Student: The target is an NADPH-dependent FMN reductase family protein from Clostridiaceae.

Target sequence: MAKEFYRNLFTSQSLYKLTGGIKMKILALLGSPRKKGNTSILLDQYLKGIKESNKNIEITKIYLHEKNIRNCTSCNVCHNIDIGQCLIKDDMQELYIKFKEADMIVFATPIYWWNISAQMKSFIDRIYALDVGQGYFVDKKVSLLMTYGVNLPNKGPEIVRTSFEEICKYTDMNLIDVYGVCTDEYLKVAENSKALQDVYEMGLKAS

Starting nanobody, numbered sequentially along the chain: DVQLVESGGGLVQPGGSLRLSCAASESLNVYYKLAWYRQGPGEQRELVAVIKFFDMINYADSVKGRFTISRDNAKNMVYLLMSNLRPEDTAVYYCNRLYREPWGQGTQVTVSS

Predicted starting complex, target first:
């Protein structure tokens, strides 16, 4: 038990990342239509916590709204084993590379109509092309950050959290953090010291 | 967390058939994806067949019409029925959930006259 426990915790690849060899790669996805709004501020504070706790990281932050990501067309070409990729030539092709390389994916989204943003949904629909038997999801850490305009009780954050729980269960990804905060005109994230402290502390523990 | 053990390989003549078995250590729910991979001498491991949900099965072009993947959830088993075998099918065959470490030991299939 103890020897096997050590081997599981300190495989050569895992130990190398823990001791600062290969950088831990984080893909941070901003699903807000506003590049500098509340959701972006919440995301940046979470990432600040990660940076403070782990100096050997590489963060790629993607503002999805500015990307040309077409909707999935349900053609299933990606699931032909001999093709194994989506053929839609748009900005998602770069994001497939970043997703495959990432050790951790951070999803930051406002809640619109009790769900993730359209920008985030377009991205998520397109990751179907990665579900092709090559292990592109396995063991990735996932964090979900949400902003919403109606205080609790509010089913939106619960619905989105439940959706991500099922996605992670299906893909064998590890949902490690879930955080939501109300952001109406008097609860802006930049002025919400509790939310900023909470999400920073989550980031400190995330890596 | 799910352990998968391959069996059923052997020596067979061209045109012959084999059924490979993959025994899972715990119940396979409808979300589990299972795939068969193979690795020939000096080659990289390649995907052969995938089974997701009951209805979604995909095969590599090289085995379509000859190989059939199936599962029996009551027995925690996934099968690969291989028919009309060719020398090119000679490989160690592995079952795996999501290209996940650790791999099993695999089961050797040798197609030779």
């Amino acid at each position: 038990m103890a020897k096997e426990f050590y081997r599981n915790l300190f495989t050569s690849q895992s130990l190398y990342k823990l001791t600062g060899g290969i950088k831990m790669k984080i893909l941070a996805l901003l699903g807000s239509p506003r590049k500098k709004g509340n959701t972006s501020i919440l995301l940046d504070q979470y990432l600040k916590g990660i940076k403070e706790s782990n100096k050997n990281i590489e963060i790629t932050k993607i503002y999805l709204h500015e990307k040309n990501i077409r909707n999935c067309t349900s053609c299933n070409v990606c699931h032909n084993i001999d093709i194994g990729q989506c053929l839609i030539k748009d900005d998602m092709q770069e994001l497939y590379i970043k997703f495959k390389e990432a050790d951790m994916i951070v999803f930051a989204t406002p809640i619109y109509w009790w769900n993730i943003s359209a920008q985030m949904k377009s991205f998520i629909d397109r990751i179907y092309a990665l579900d092709v038997g090559q292990g592109y999801f396995v063991d990735k850490k996932v964090s979900l950050l949400m902003t919403y305009g109606v205080n609790l009780p509010n089913k939106g954050p619960e619905i989105v959290r439940t959706s991500f729980e099922e996605i992670c269960k299906y893909t064998d990804m590890n949902l490690i953090d879930v955080y939501g905060v109300c952001t109406d005109e008097y609860l802006k994230v930049a002025e919400n010291s509790k939310a900023l402290q909470d999400v920073y502390e989550m980031g400190l523990k995330a890596s | 967390d799910v352990q998968l053990v391959e069996s059923g390989g052997g020596l067979v003549q061209p045109g012959g058939s084999l059924r490979l078995s993959c025994a899972a250590s715990e119940s396979l729910n409808v979300y589990y994806k299972l795939a068969w991979y193979r690795q020939g001498p000096g080659e990289q491991r390649e995907l052969v067949a995938v089974i997701k949900f009951f209805d979604m099965i995909n095969y590599a072009d090289s085995v379509k019409g000859r190989f059939t993947i199936s599962r029996d959830n009551a027995k925690n088993m996934v099968y690969l029925l291989m028919s009309n075998l060719r020398p090119e099918d000679t490989a160690v065959y592995y079952c795996n959930r999501l290209y996940r470490e650790p791999w099993g030991q695999g089961t050797q299939v040798t197609v030779s006259s």

Tutor: All the structures and binding outcomes we discuss are computed predictions, not measurements.

Student: How does a design with L98I and R100G fare against the target, compared with the starting nanobody?

Tutor: It is predicted to fare far worse, so the starting nanobody remains our working design. In its CDR3 loop, L98 rests against the target's D172, while R100 lies on the target's V138 and forms a salt bridge with D139. The edited binder cannot be placed reliably on the target. Losing a positive charge beside those acidic residues is a plausible cause, though either edit could contribute.

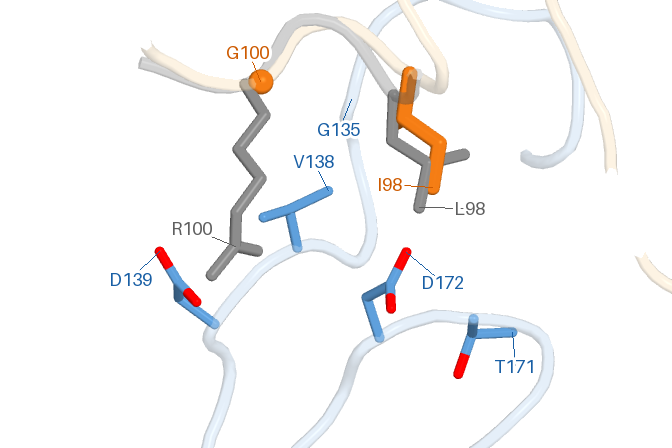
L98I and R100G near the target's V138, D139 and D172, with old side chains gray, new ones orange and target residues blue. Each close-up shows one of several predicted models, with close polar atoms joined by dashes; the description keeps to bonds found in a majority of the models.

Student: Would N58R with R100T tighten or loosen the grip on the target?

Tutor: Loosen it greatly, by prediction, so neither is kept. N58, in CDR2, hydrogen-bonds to the backbone of the target's H79 and touches I81. Again no dependable complex emerges. Arginine may be too bulky at 58, and threonine cannot replace the salt bridge at 100.

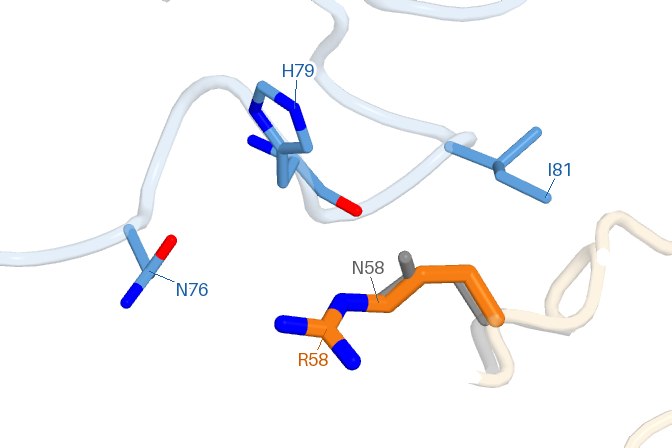
N58R beside the target's N76, H79 and I81.

Student: Do Y31I and Y99R weaken or strengthen binding?

Tutor: Neither; predicted binding is steady, and the working design stays. In CDR1, Y31 lies against the target's helical residues E166, K169 and Y170. Isoleucine gives those up, but the binder's Y32 takes over at Y170. R99 keeps the contact with the target's Q134 and adds G135, while the binder's R100 loses V138 and D139. The gains and losses may cancel.

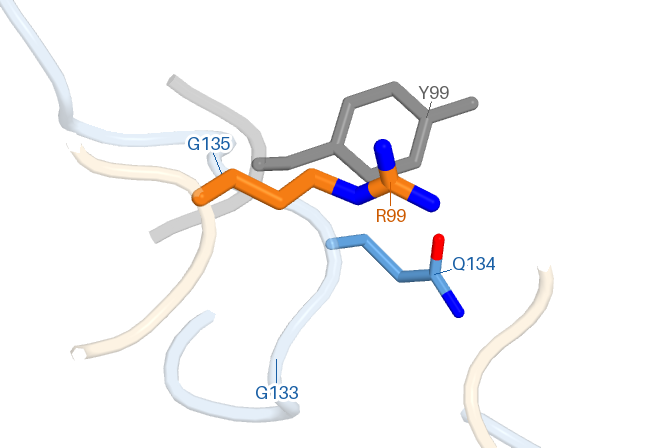
Y99R beside the target's G133, Q134 and G135.

Student: Does pairing Y31I with V30D hurt binding?

Tutor: No, it is predicted to help, and this becomes the working design. As before, I31 leaves the target helix and the binder's Y32 settles on the target's Y170. Neither valine nor aspartate at 30 makes a lasting contact, so the contacts don't explain why this pair does better.

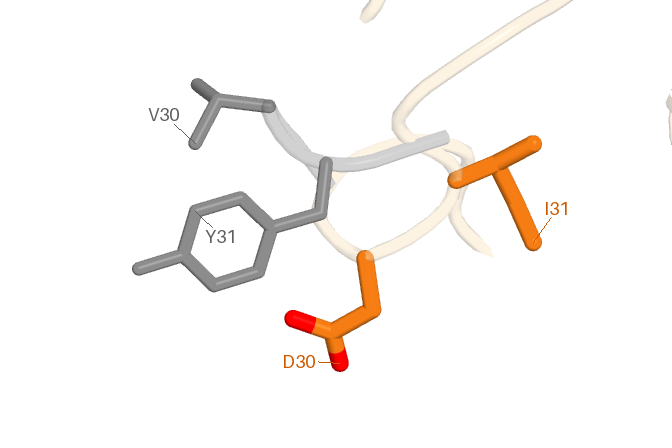
V30D and Y31I, with the old binder laid onto the new pose and no target residue close enough to draw.

Student: True or false: a design with V50A and Y99E binds about as well as the working design.

Tutor: False; it is expected to bind worse, and we drop it. Alanine at 50, in CDR2, loses valine's faint contact with the target's I81. E99 still meets the target's Q134 and adds G133, but it brings a negative charge to a loop bearing D131 and D139, which may be unfavorable.

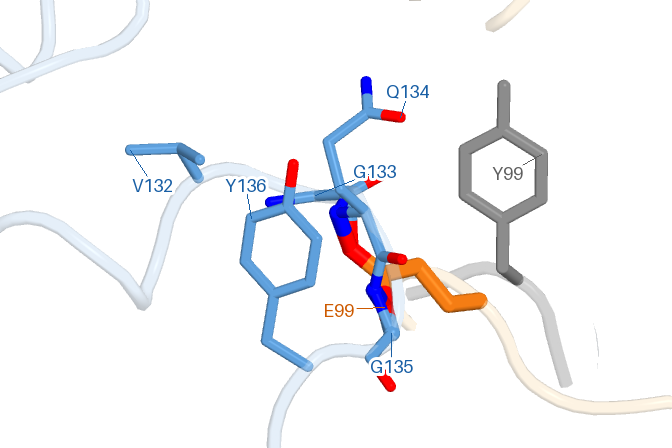
Y99E along the target's V132 to Y136, with the old binder laid onto the new pose.

Student: Would F53E and Y59P be expected to raise or lower binding?

Tutor: Neither; they would likely leave it unchanged, and they aren't carried forward. Both are in CDR2. E53 loses phenylalanine's contact with the target's Y170, but the binder's F54 steps in, and proline at 59 grazes the target's I81 as tyrosine does. The binder's D55 gains a hydrogen bond to the target's Y128 and its I57 reaches H79, while its Y37 and N58 lose hydrogen bonds to the target backbone. It looks like an even trade.

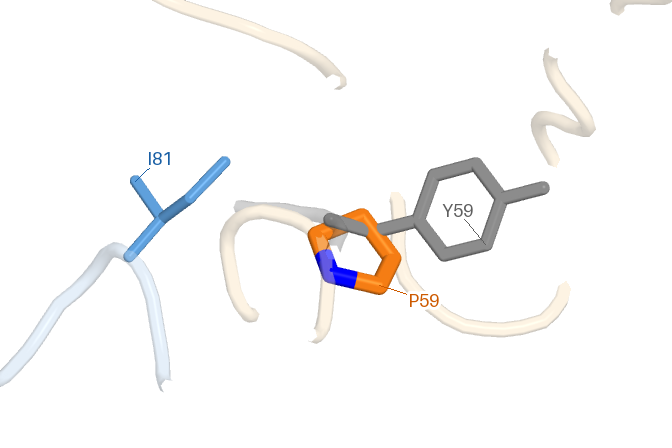
Y59P beside the target's I81, with the old binder laid onto the new pose.

Student: How does a design with F53L and I57T fare?

Tutor: Worse, in the prediction, so we set it aside. Leucine still touches the target's Y170, but the binder's K33 loses its hydrogen bond to that residue's backbone. Position 57 has no stable contact before or after. Leucine may sit less well on Y170 than an aromatic ring does, though I57T could also matter.

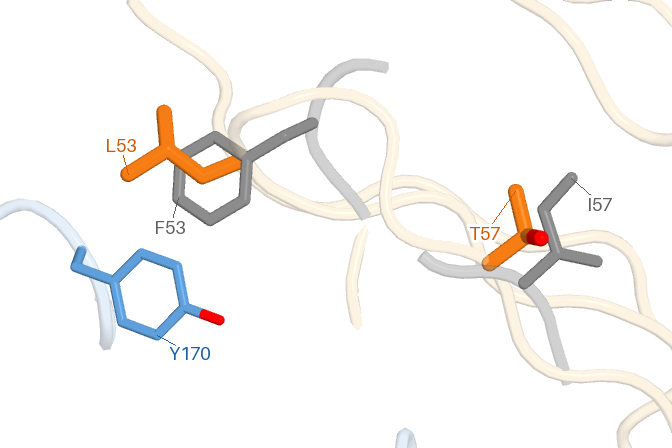
F53L and I57T with the target's Y170.

Student: Would L98Y and Y99G tighten or loosen the grip?

Tutor: Tighten it, as modelled, and both join the working design. L98, by this stage, rests only on the target's G133. Tyrosine spreads across D131, V132 and G133 and hydrogen-bonds to the backbones of D131 and G133. G99 gives up tyrosine's packing against the target's Q134 and merely brushes the loop. The broader ring at 98 probably covers this loop better, and a flexible glycine next door may help it settle.

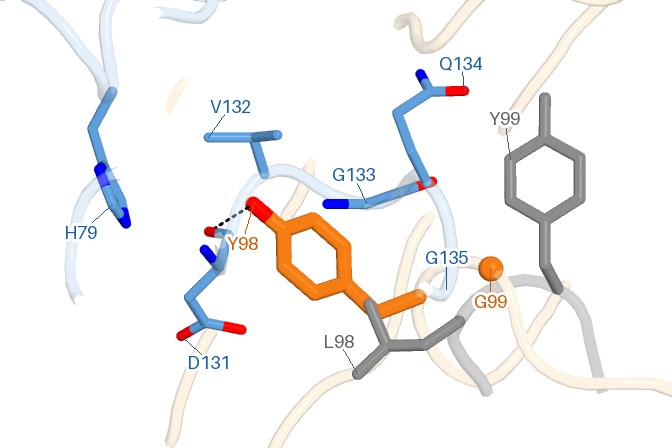
L98Y and Y99G with the target's H79 and D131 to G135.

Student: Do K52H and Y59E weaken or strengthen binding?

Tutor: They sharply weaken predicted binding and are discarded. K52, in CDR2, forms a salt bridge with the target's D131 and hydrogen-bonds to both its backbone and H79. Histidine, shorter and mostly uncharged, does none of this. The binder's Y32, K33 and F53 also lose contacts with the target's K169 and Y170. Position 59 skims the target's I81 either way, so K52H is the likelier cause, though it isn't tested alone.

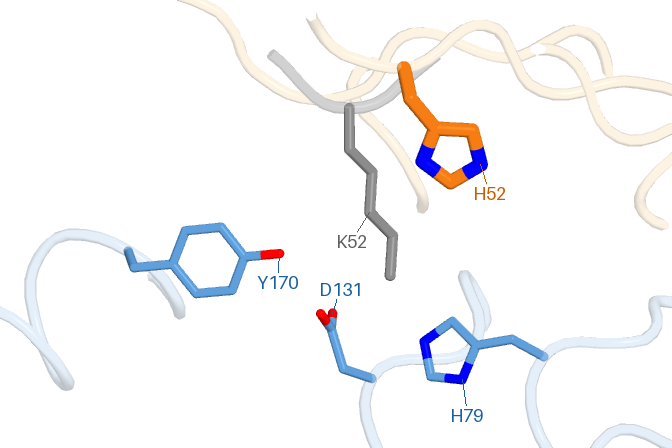
K52H with the target's H79, D131 and Y170.

Student: Do G99L and R100K hurt binding?

Tutor: No, computed binding is essentially unchanged, and the working design stands. Like arginine, K100 lies against the target's V138 and D172, though its salt bridge moves from D172 to D139. L99 adds packing against the target's Q134 and G135, while the binder's Y98 loses both hydrogen bonds. Either positive side chain seems able to serve at 100.

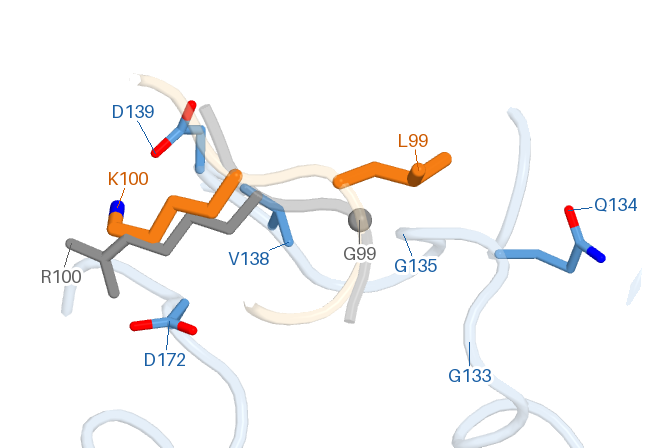
G99L and R100K near the target's Q134, G135, V138, D139 and D172, with the old binder laid onto the new pose.

Student: Suppose I claim that a design with L28I and Y98N binds about as well as the working design. True or false?

Tutor: False; it is predicted to bind worse, so we keep neither edit. Position 28, in CDR1, has no steady hold on the target in either form. N98 leaves the target's D131 to G133 stretch, touching V138 and hydrogen-bonding with G135, T171 and D172 instead. Those bonds may not repay the lost ring packing, since polar groups must shed water to form them.

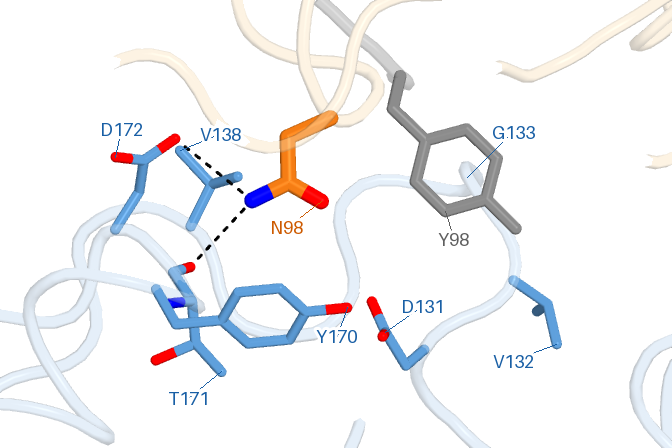
Y98N among the target's D131 to G133, V138, T171 and D172.

Student: Would K33H and G99E be expected to raise or lower binding?

Tutor: Lower it, most likely, so the working design stays. K33, in CDR1, forms a salt bridge with the target's D131 and hydrogen-bonds to the backbone of Y170. Histidine touches and hydrogen-bonds to both residues but lacks the salt bridge. E99 meets the target's Q134, while the binder's F53 loses Y170 and its Y98 loses both hydrogen bonds. Each edit makes the binder less positive, which probably suits this acidic patch poorly.

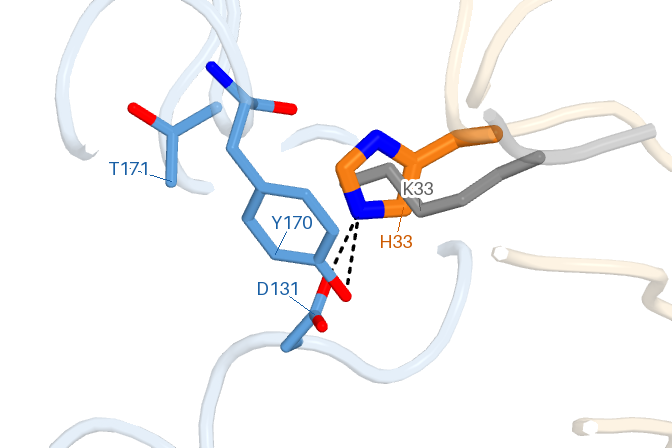
K33H with the target's D131, Y170 and T171.

Student: How does a design with V50S and Y98F fare against the working design?

Tutor: It fares better by prediction and becomes the working design. Phenylalanine lacks tyrosine's hydroxyl and loses its hydrogen bonds, yet it still covers the target's D131 to G133, and its backbone bonds to that of G135. S50 lightly touches the target's I81. The binder's K33 gains packing against the target's D131, M56 reaches Y128, and R100 adds a salt bridge to D139. The hydroxyl thus seems dispensable, though the gain belongs to the pair of edits.

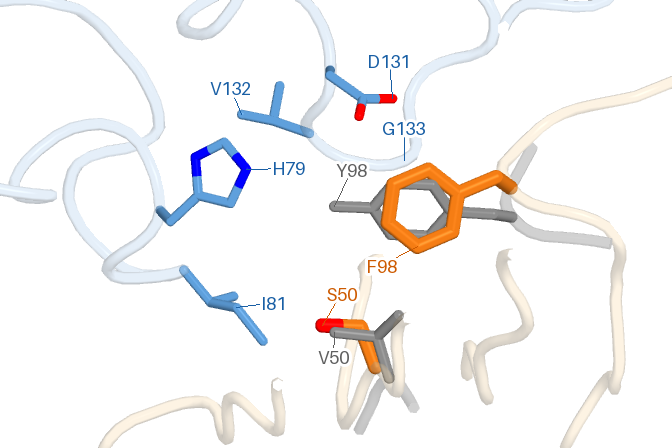
V50S and Y98F with the target's H79, I81 and D131 to G133.

Student: Would K33F and K52S tighten or loosen the grip?

Tutor: Loosen it severely, the prediction says, so both lysines stay. Each forms a salt bridge with the target's D131, with K33 also holding Y170 and K52 holding H79. Without them, no credible binding arrangement is found. Neither replacement can balance the aspartate's charge, which suggests that the lysines anchor the interface.

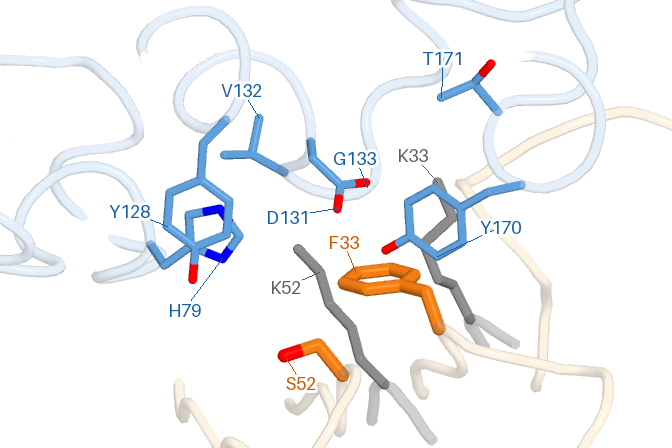
K33F and K52S near the target's H79, Y128, D131 and Y170.

Student: Do G99N and R100Y weaken or strengthen binding?

Tutor: They weaken modelled binding and are left out. Y100 still lies against the target's V138 and D172 but cannot form arginine's salt bridges with D139 and D172. N99 gains a hydrogen bond to the backbone of the target's Q134, while the binder's F98 loses its contacts with D131 and G135. Packing alone seems a poor substitute for charge at 100.

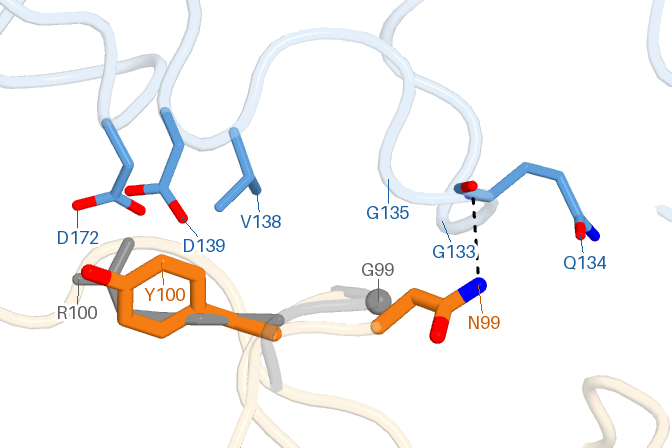
G99N and R100Y near the target's Q134, G135, V138, D139 and D172.

Student: Do M56L and N58S hurt binding?

Tutor: Yes, they are predicted to hurt it badly, and we drop them. In CDR2, M56 rests against the target's H79 and Y128, and leucine holds neither. Serine at 58 keeps the target's I81 but loses H79. The binder's K33, F98 and R100 lose contacts too, so the shorter side chains may unsettle the wider interface.

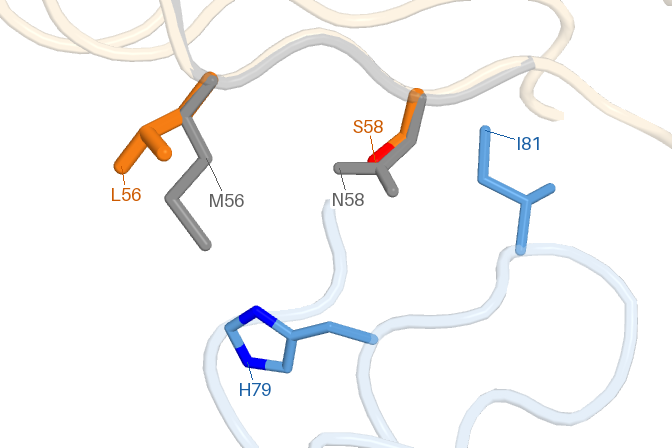
M56L and N58S beside the target's H79 and I81, with the old binder laid onto the new pose.

Student: Which design is best overall?

Tutor: The one carrying V30D, Y31I, V50S, L98F and Y99G, which is predicted to bind far better than the starting nanobody, with a confidently modelled interface.

Its sequence: DVQLVESGGGLVQPGGSLRLSCAASESLNDIYKLAWYRQGPGEQRELVASIKFFDMINYADSVKGRFTISRDNAKNMVYLLMSNLRPEDTAVYYCNRFGREPWGQGTQVTVSS

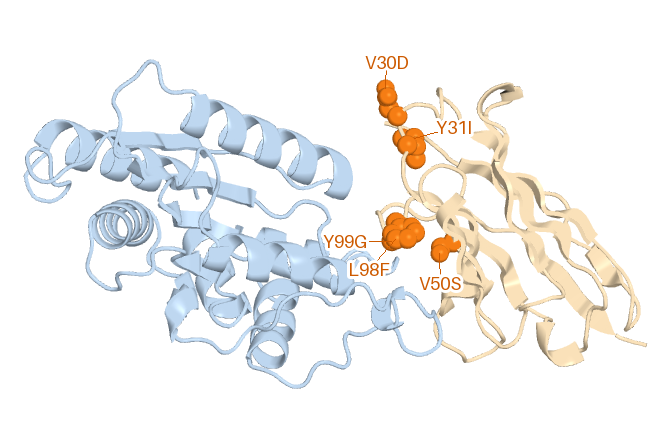
The whole final complex, with the target pale blue, the binder pale orange and side chains that differ from the start as orange spheres.

Student: So what does this target want from a binder?

Tutor: The edits come in pairs, so each position's role is an inference. The predictions favor positive charge facing the target's acidic loops: lysines at 33 and 52 for D131, and arginine or lysine at 100 for D139 and D172. They also favor an aromatic ring at 98 across the target's D131 to G133, with glycine beside it at 99.

Around that core, the binder's Y32 and F53 meet the target's Y170, while its M56 and N58 have the reach to cover H79, Y128 and I81. The binder's R97 and framework residues Y37, L47 and D61 make contacts too, but are never varied. The predictions argue against removing the positive charges at 33, 52 or 100, placing glutamate at 99, trading the ring at 98 for a small polar side chain, or shortening 56 and 58 together.